Designing a minibinder against a PEP-utilising enzyme mobile domain

The starting design is a helical minibinder of 92 residues, and the model cannot place it on the target with any confidence. That target is a PEP-utilising enzyme mobile domain-containing protein from the Patescibacteria group, or possibly one domain of it. All structures and binding effects here are computed, not measured in a lab.

Target sequence: MGNKVLLKGTGASPGIVRGIVRLVKFQEEVEMLSQGEILVTSFINPDFVSSIKRNPKISGIITDKGGATCHAAIIAREFKISYIAGAAGATKRLKNNLEVIIDGGKGIIYEAPQ

Starting binder: SVGKELHKLAKRLYKNGPSEETIEEAIEVFKKYDVDDIDEVEKMINYLVMMRDILEELSPDDIPKLGEYFEIVDEKLEKYERRLERLEREAA

In silico complex, binder last:
């Protein structure tokens, strides 16, 4: 892909999706997200996994830490949610409302064309 | 549970800002729990990172135990990140 690479991480669930970055601190905020939005947070814990299951229509997930659980990756695959784990600095470098393209198989985050 | 206590503290910290009482309570909760299963370790790491990020964003000054707080957070993060790696290897 010819787009500018913004960040890289570990591919945890495949899928190439274009979406809007939503920086999330608390798991209950996940349930307010819509299709076409990409959840960006520091780390996915079991409470976040539960929130994703209640609102599985989000298009993607990016986390700062590489501590992605088998459960989080399994759930992302079941719901066909693209997931990049361990993208260091994602929550600080990706701004809320930024449009990106992510490749959850390769673990690459691209700037979306304008 | 540790997740629920820390969730309430994190929300108080974010909504109301840091107070000596909130910082002291957070220190006590981090010292109180010594979790050893994967789910609880993941929750502990999440809240340690979240609460550090909130305080860095708020940039408070003049809280007496803030230095101790950051030292404890760094110590506990290192501990639990190593524990998670070991637990994940053992479960593989």
């Amino acid at each position: 892909m010819g787009n500018k690479v913004l960040l890289k991480g570990t591919g945890a669930s495949p899928g190439i999706v274009r979406g809007i970055v939503r920086l999330v601190k608390f798991q209950e905020e996940v349930e307010m997200l819509s299709q076409g939005e990409i959840l960006v947070t520091s780390f996915i814990n079991p409470d976040f996994v539960s929130s994703i299951k209640r609102n599985p229509k989000i298009s993607g997930i990016i986390t700062d830490k590489g501590g992605a659980t088998c459960h989080a990756a399994i759930i992302a695959r079941e719901f066909k949610i693209s997931y990049i784990a361990g993208a260091a600095g994602a929550t600080k470098r990706l701004k809320n409302n930024l449009e990106v393209i992510i490749d959850g198989g390769k673990g690459i985050i691209y700037e979306a064309p304008q | 549970s540790v997740g629920k206590e820390l969730h309430k503290l994190a929300k108080r910290l974010y909504k109301n800002g840091p107070s000596e009482e909130t910082i002291e309570e957070a220190i006590e909760v981090f010292k109180k729990y010594d979790v050893d299963d994967i789910d609880e370790v993941e929750k502990m790491i999440n809240y340690l990172v979240m609460m550090r990020d909130i305080l860095e964003e708020l940039s408070p000054d003049d809280i007496p135990k803030l230095g101790e707080y950051f030292e404890i957070v760094d110590e506990k993060l290192e501990k639990y990140e190593r524990r998670l790696e070991r637990l994940e290897r053992e479960a593989a």

Each candidate is made from the working design, meaning the best one so far, and is compared with it.

1. When alanine 10 to glutamate is introduced into the binder's first helix, predicted binding declines. A small side chain that suits helices gives way to a longer, charged one, but neither version has a reliable pose from which to read the cause. Ala10 stays.

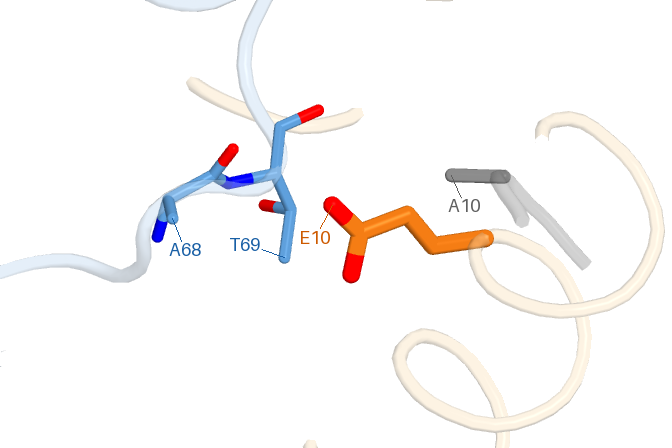
Alanine 10 to glutamate, with the old binder laid onto the new pose, the old side chain in gray, the new one in orange, and target Ala68 and Thr69 in blue. The close-ups each come from a single predicted structure, whose polar contacts are dashed; the text goes by what most predictions agree on, which may be fewer bonds.

2. Per the model, aspartate 39 to leucine, in helix 3, probably lowers affinity for the target. Trading a negative charge for a hydrophobic side chain leaves the binder's placement uncertain, so the working design keeps Asp39.

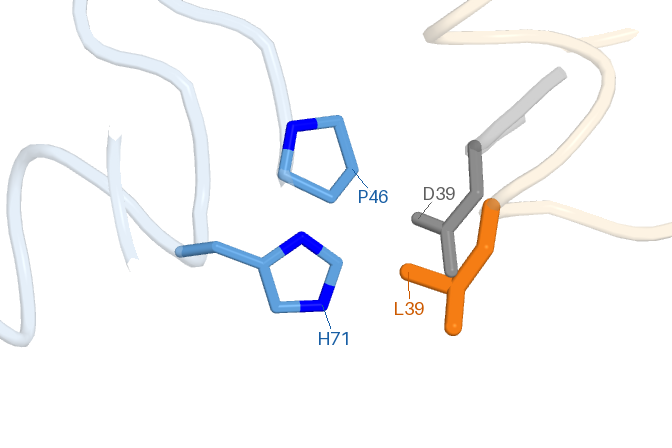
Aspartate 39 to leucine, with target Pro46 and His71.

3. Glutamate 42 to tyrosine, also in helix 3, seems to diminish predicted affinity. An aromatic ring offers a broad surface for packing, yet no dependable binding mode emerges. The change is dropped.

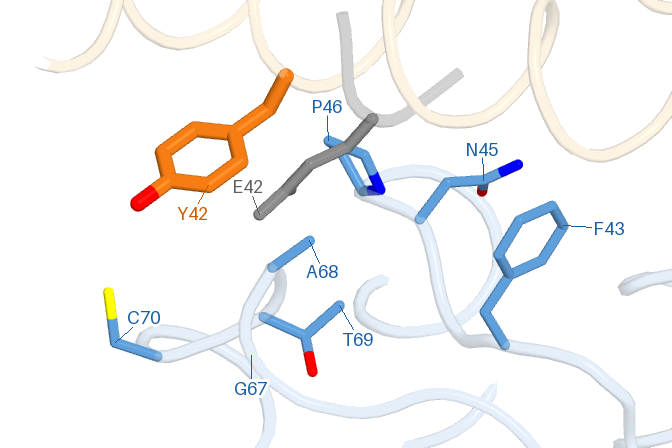
Glutamate 42 to tyrosine, with target Phe43, Asn45, Pro46 and Gly67 through Cys70.

4. For the valine 49 to threonine variant, computed affinity holds about steady. The two side chains are nearly the same shape, with a hydroxyl replacing a methyl, which may be why this helix 3 change matters little. The pose is still unresolved, and Val49 stays.

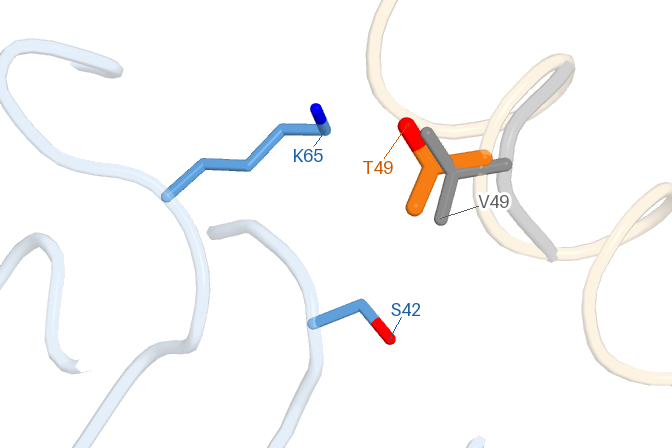
Valine 49 to threonine, with target Ser42 and Lys65.

5. The aspartate 53 to serine form of the binder is predicted to grip the target less tightly. Helix 3 loses a negative charge, but without a settled pose I can't tie that to a particular contact. Asp53 is retained.

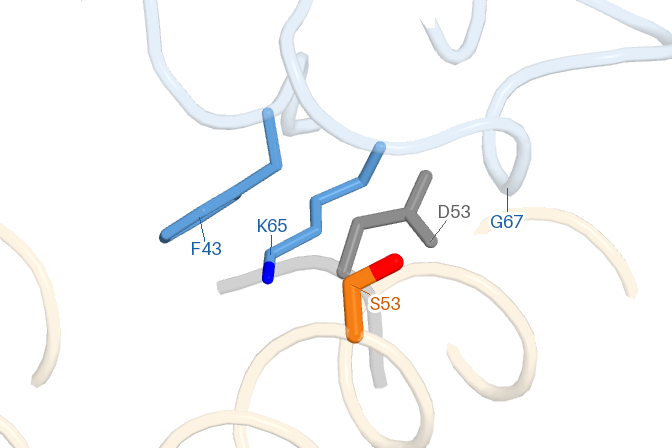
Aspartate 53 to serine, with the old binder overlaid on the new pose beside target Phe43, Lys65 and Gly67.

6. When glutamate 42 to serine goes into the working design, modelled binding declines. A small polar side chain settles the pose no better than the large aromatic one, so simply removing the acid does not appear to help. The change is discarded.

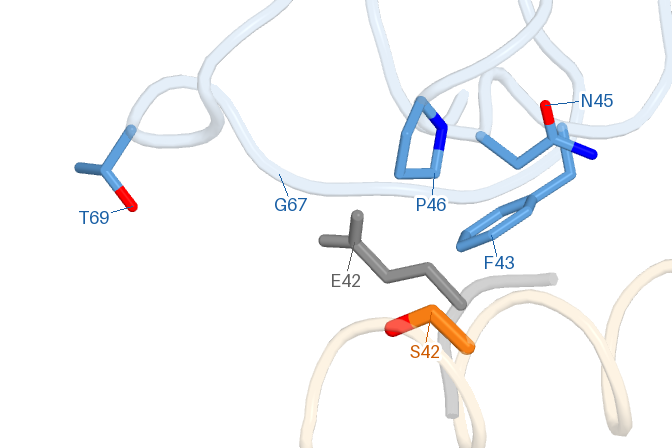
Glutamate 42 to serine, with target Phe43, Asn45, Pro46, Gly67 and Thr69.

7. According to the model, asparagine 46 to valine, in helix 3, probably lowers affinity. Valine branches close to the backbone, which can make it awkward to fit, though there are no trustworthy contacts to test that idea against. It is not carried forward.

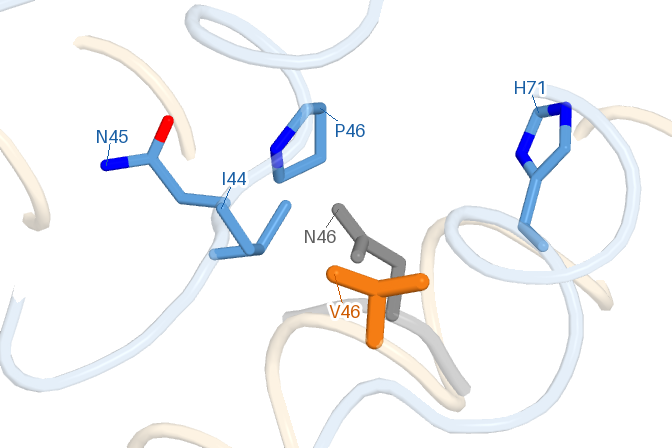
Asparagine 46 to valine, with the old binder overlaid on the new pose beside target Ile44, Asn45, Pro46 and His71.

8. Leucine 84 to glycine seems to diminish computed affinity. Glycine removes a hydrophobic side chain and tends to loosen a helix, here helix 4. Either could matter, but the binder's position remains undefined. Leu84 stays.

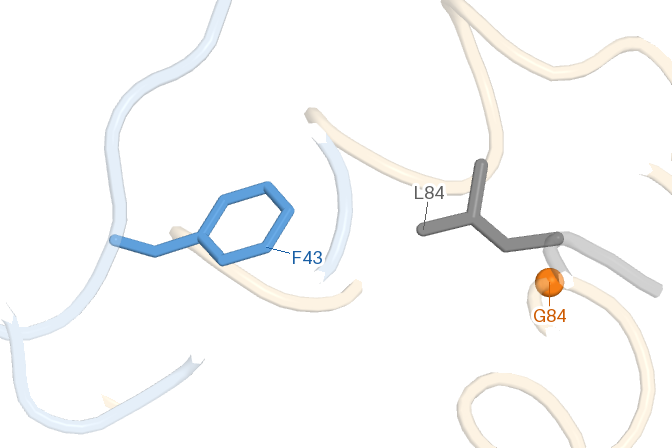
Leucine 84 to glycine, with target Phe43.

9. For the glutamate 42 to lysine variant, predicted affinity declines. Reversing the charge on a long, flexible side chain yields no clear pose, which suggests that the sign of the charge is not the main issue. The working design is unchanged.

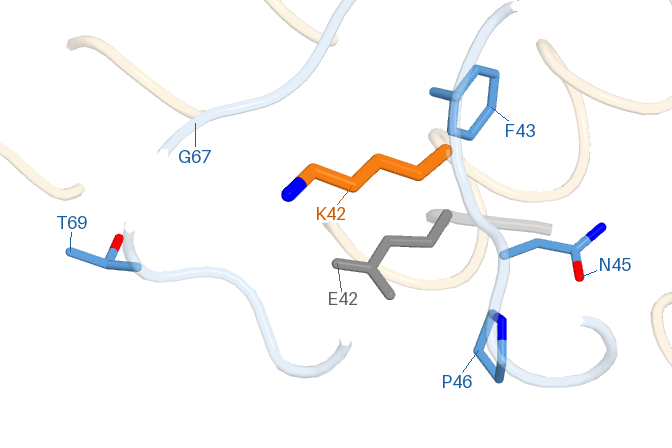
Glutamate 42 to lysine, with target Phe43, Asn45, Pro46, Gly67 and Thr69.

10. The glutamate 57 to isoleucine form is expected to hold the target less tightly. A branched hydrocarbon replaces an acid further along helix 3, and neither version docks consistently enough to show why that hurts. Glu57 is kept.

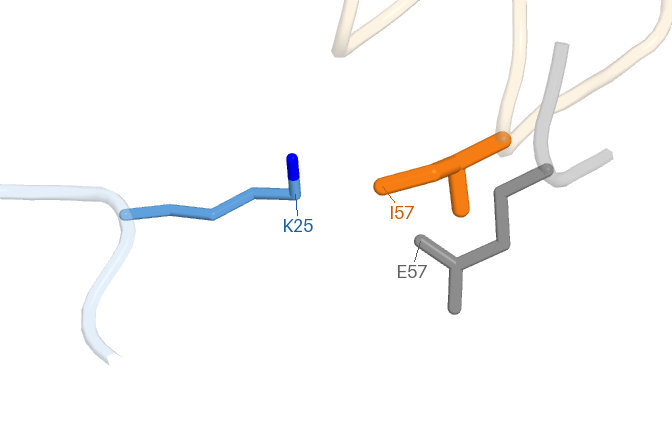
Glutamate 57 to isoleucine, with target Lys25.

11. When glutamate 42 to methionine is introduced, predicted binding improves by a large margin. The binder now adopts a well-defined pose, with its Met42 resting against target Phe43, Asn45, Pro46 and Ala68. This patch is mostly loop and offers plenty of nonpolar surface. Methionine plausibly suits it by being hydrophobic, long and flexible, whereas glutamate and lysine are charged, serine is short, and tyrosine is bulky and stiff. This candidate becomes the working design.

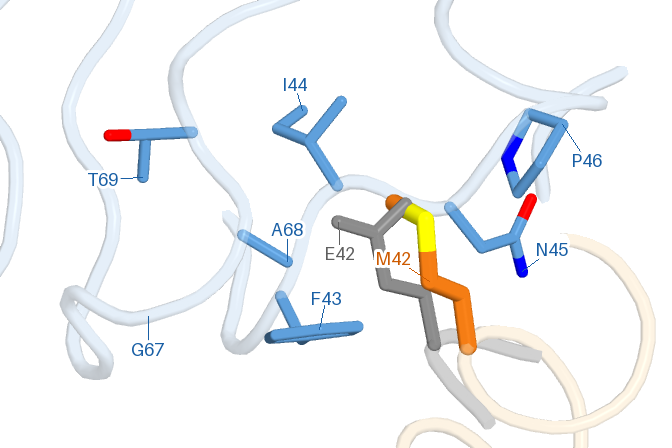
Glutamate 42 to methionine, with target Phe43 through Pro46 and Gly67 through Thr69.

12. Per the model, asparagine 46 to glycine probably boosts affinity. Binder Asn46 lies against target Asn45 and hydrogen bonds to it, while Gly46 only grazes target Phe43 and Asn45. Elsewhere, binder His7 gains contact with target Gln27, binder Tyr47 hydrogen bonds to that same glutamine, and binder Lys43 meets target Pro46. In exchange, binder Ala10 leaves target Phe26, and binder Met42 loses target Asn45 and Ala68. My reading is that the asparagine, despite its hydrogen bond, holds the binder in a less favorable seating. Gly46 is carried forward.

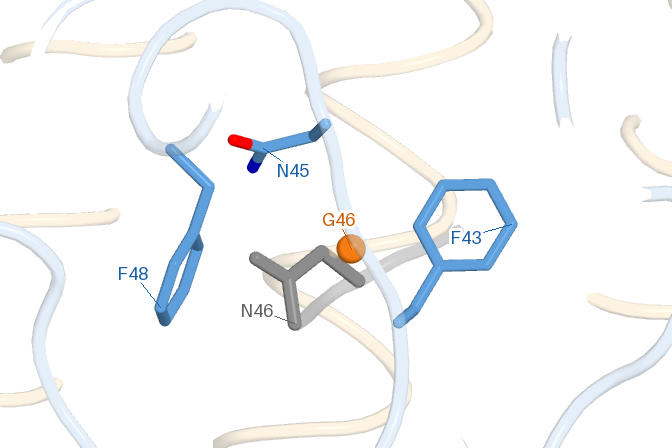
Asparagine 46 to glycine, with target Phe43, Asn45 and Phe48.

13. Methionine 50 to leucine, in helix 3, seems to enhance predicted affinity. The methionine contacts target Phe26, and the leucine covers both Phe26 and its loop neighbor Lys25. Binder Met42 and Leu84 also pick up contact with target Ala68. Leucine's branched end may fit better against the aromatic ring and the hydrocarbon stem of the lysine, and it has less flexibility to lose on binding. Leu50 joins the working design.

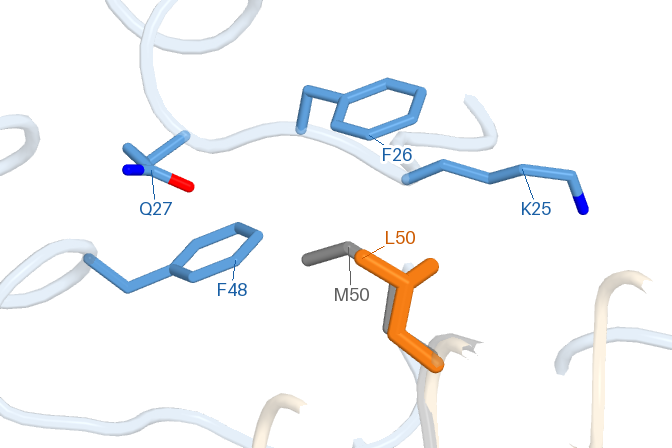
Methionine 50 to leucine, with target Lys25, Phe26, Gln27 and Phe48.

14. For the lysine 43 to tyrosine variant, modelled affinity improves. From helix 3, the lysine touches only target Pro46, whereas the tyrosine lies along Asn45, Pro46 and Asp47 and hydrogen bonds to Asp47. Binder Met42 gains packing with target Phe43 and Asn45 while losing Ala68, and binder Asp53 forms a salt bridge with target Lys92. Binder Tyr47 gives up its hydrogen bonds to target Gln27 and Asp47. Aromatic rings often sit well on proline, so a ring with a polar tip likely suits this start of a target helix. Tyr43 is adopted.

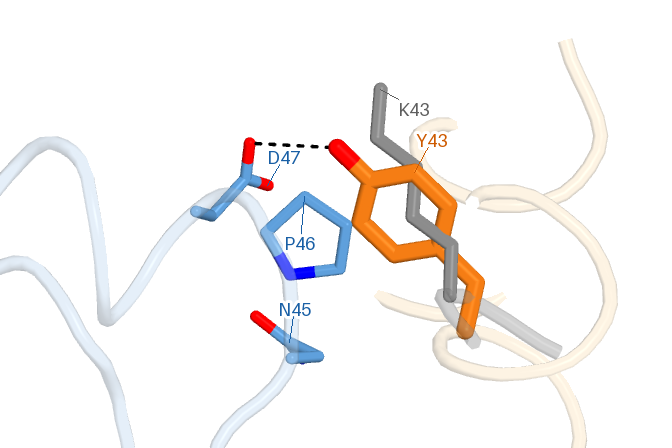
Lysine 43 to tyrosine, with target Asn45, Pro46 and Asp47.

15. The alanine 10 to methionine form is predicted to grip the target less tightly. Both side chains contact target Phe26, so the extra length finds no new partner. Binder Lys11 gains contact with target Glu28, but target Lys25 loses both its packing with binder Ile54 and its salt bridge with binder Glu57. Binder Arg52 also comes close to the similarly charged target Lys65. The added bulk in helix 1 may shift helix 3 out of its better position. Ala10 stays.

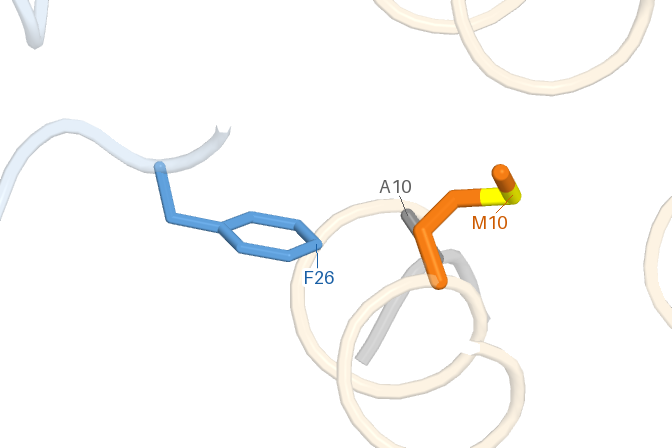
Alanine 10 to methionine, with target Phe26.

16. When isoleucine 72 to valine is made in helix 4, computed binding holds roughly steady. Neither residue keeps any lasting contact with the target, and the only loss is the packing of binder Glu81 against target Lys65. Trimming one carbon outside the interface appears to be tolerated, but the working design keeps Ile72.

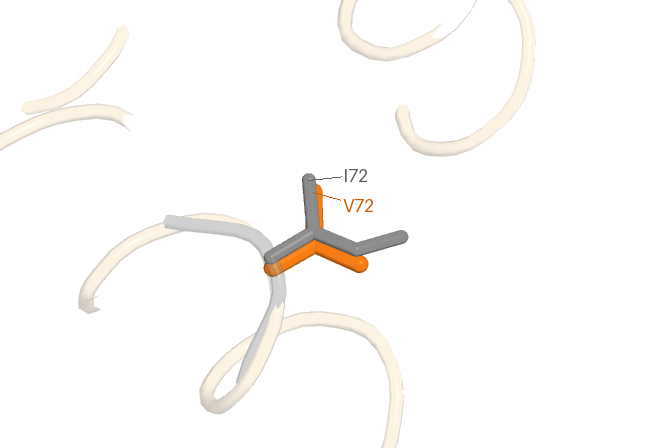
Isoleucine 72 to valine, with no target residue near enough to draw.

17. The model suggests that leucine 66 to alanine, in helix 4, lowers affinity. Neither side chain engages the target consistently, yet the interface shifts. Binder Ala10 and Lys11 come off target Phe26, and binder His7 moves its hydrogen bond from target Glu28 to Asp47. Binder Tyr47 also bonds to target Asp47, and binder Tyr14 meets target Glu28. The effect is presumably indirect, perhaps because leucine helps hold the binder's helices in place. Leu66 is retained.

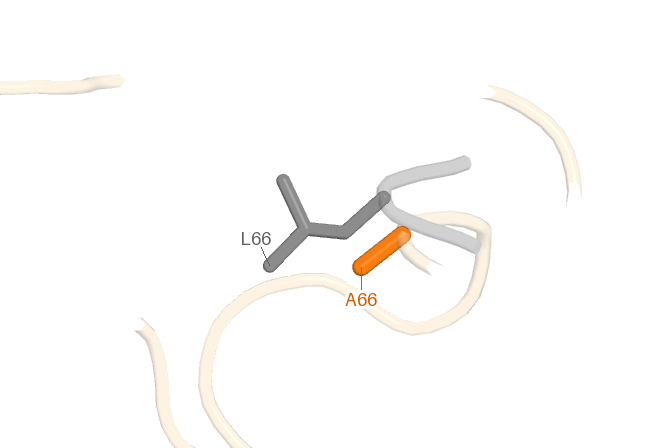
Leucine 66 to alanine, with the old binder overlaid on the new pose and no target residue near enough to draw.

18. Aspartate 53 to tyrosine seems to diminish modelled affinity. The aspartate sits near a like charge, target Asp64, but forms a salt bridge with target Lys92. Tyrosine replaces both interactions with packing against target Lys25 and Ser42. Helix 1 also rearranges, with Ala10 and Lys11 leaving target Phe26 as binder Leu13 reaches it. Binder His7 switches its hydrogen bond from target Glu28 to Asp47, and binder Tyr14 touches target Glu28. The lost salt bridge and altered seating may outweigh any relief from repulsion. Asp53 stays.

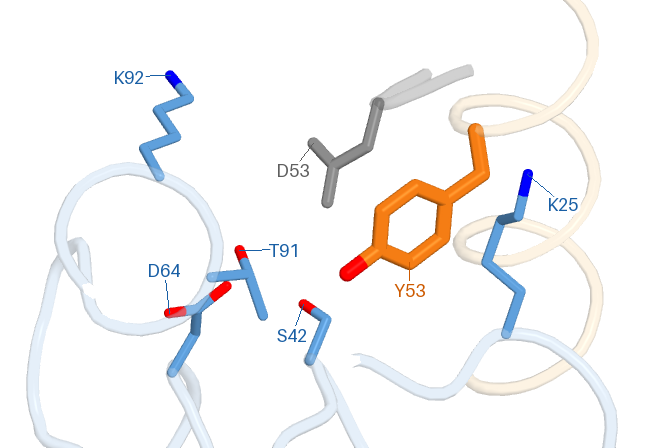
Aspartate 53 to tyrosine, with target Lys25, Ser42, Asp64, Thr91 and Lys92.

19. For the glycine 46 to phenylalanine variant, predicted affinity is about the same. Glycine just brushes target Phe43, while the ring packs against target Phe43, Asn45 and Phe48. Binder Leu84 also reaches target Phe43, and binder Glu81 loses its packing with target Lys65. The contacts don't explain why the extra packing brings no gain. They do suggest there is room for a large residue, so glycine's advantage over asparagine is unlikely to come from size alone. Gly46 remains.

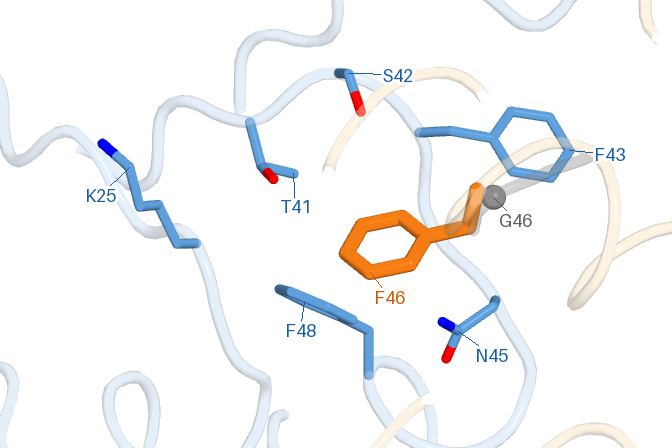
Glycine 46 to phenylalanine, with target residues including Phe43, Asn45 and Phe48.

The best design overall is candidate 14, which combines glutamate 42 to methionine, asparagine 46 to glycine, methionine 50 to leucine and lysine 43 to tyrosine. It is predicted to bind far better than the starting design, and the model is confident about its interface.

Final binder: SVGKELHKLAKRLYKNGPSEETIEEAIEVFKKYDVDDIDEVMYMIGYLVLMRDILEELSPDDIPKLGEYFEIVDEKLEKYERRLERLEREAA

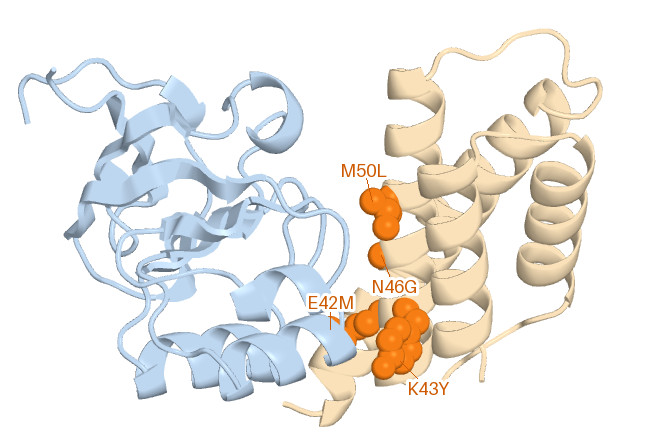
The whole final complex, with the target in pale blue, the binder in pale orange and the side chains that differ from the start as orange spheres.

So what does this target want? The predictions favor a largely nonpolar face on binder helix 3, laid across the target's Phe43 to Asp47 stretch and its Lys25 and Phe26 loop. The largest gain comes from a flexible hydrophobic methionine at binder position 42. Position 43 favors tyrosine, which both packs and hydrogen bonds, and position 50 favors leucine. At 46, glycine does better than asparagine, and phenylalanine does about as well as glycine. Binder Asp39 adds packing with target Pro46, and binder Ile45 and Val49 with target Lys65.

Around that face, the favored design pairs opposite charges, with binder Asp53, Glu57 and Glu81 meeting target Lys92, Lys25 and Lys65, respectively. Helix 1 surrounds target Phe26 with Ala10, Lys11 and Tyr14, while its His7 and Lys11 make polar contacts with target Glu28. Several of these positions are never varied, so their roles rest on the modelled structure alone.

The predictions argue against glutamate or methionine in place of the binder's small Ala10, against serine or tyrosine at 53, and against cutting Leu66 down to alanine, even though it lies outside the interface. They also disfavor tyrosine, serine or lysine at 42, leucine at 39, valine at 46, isoleucine at 57 and glycine at 84, though those comparisons come from a binder with no settled pose and deserve more caution.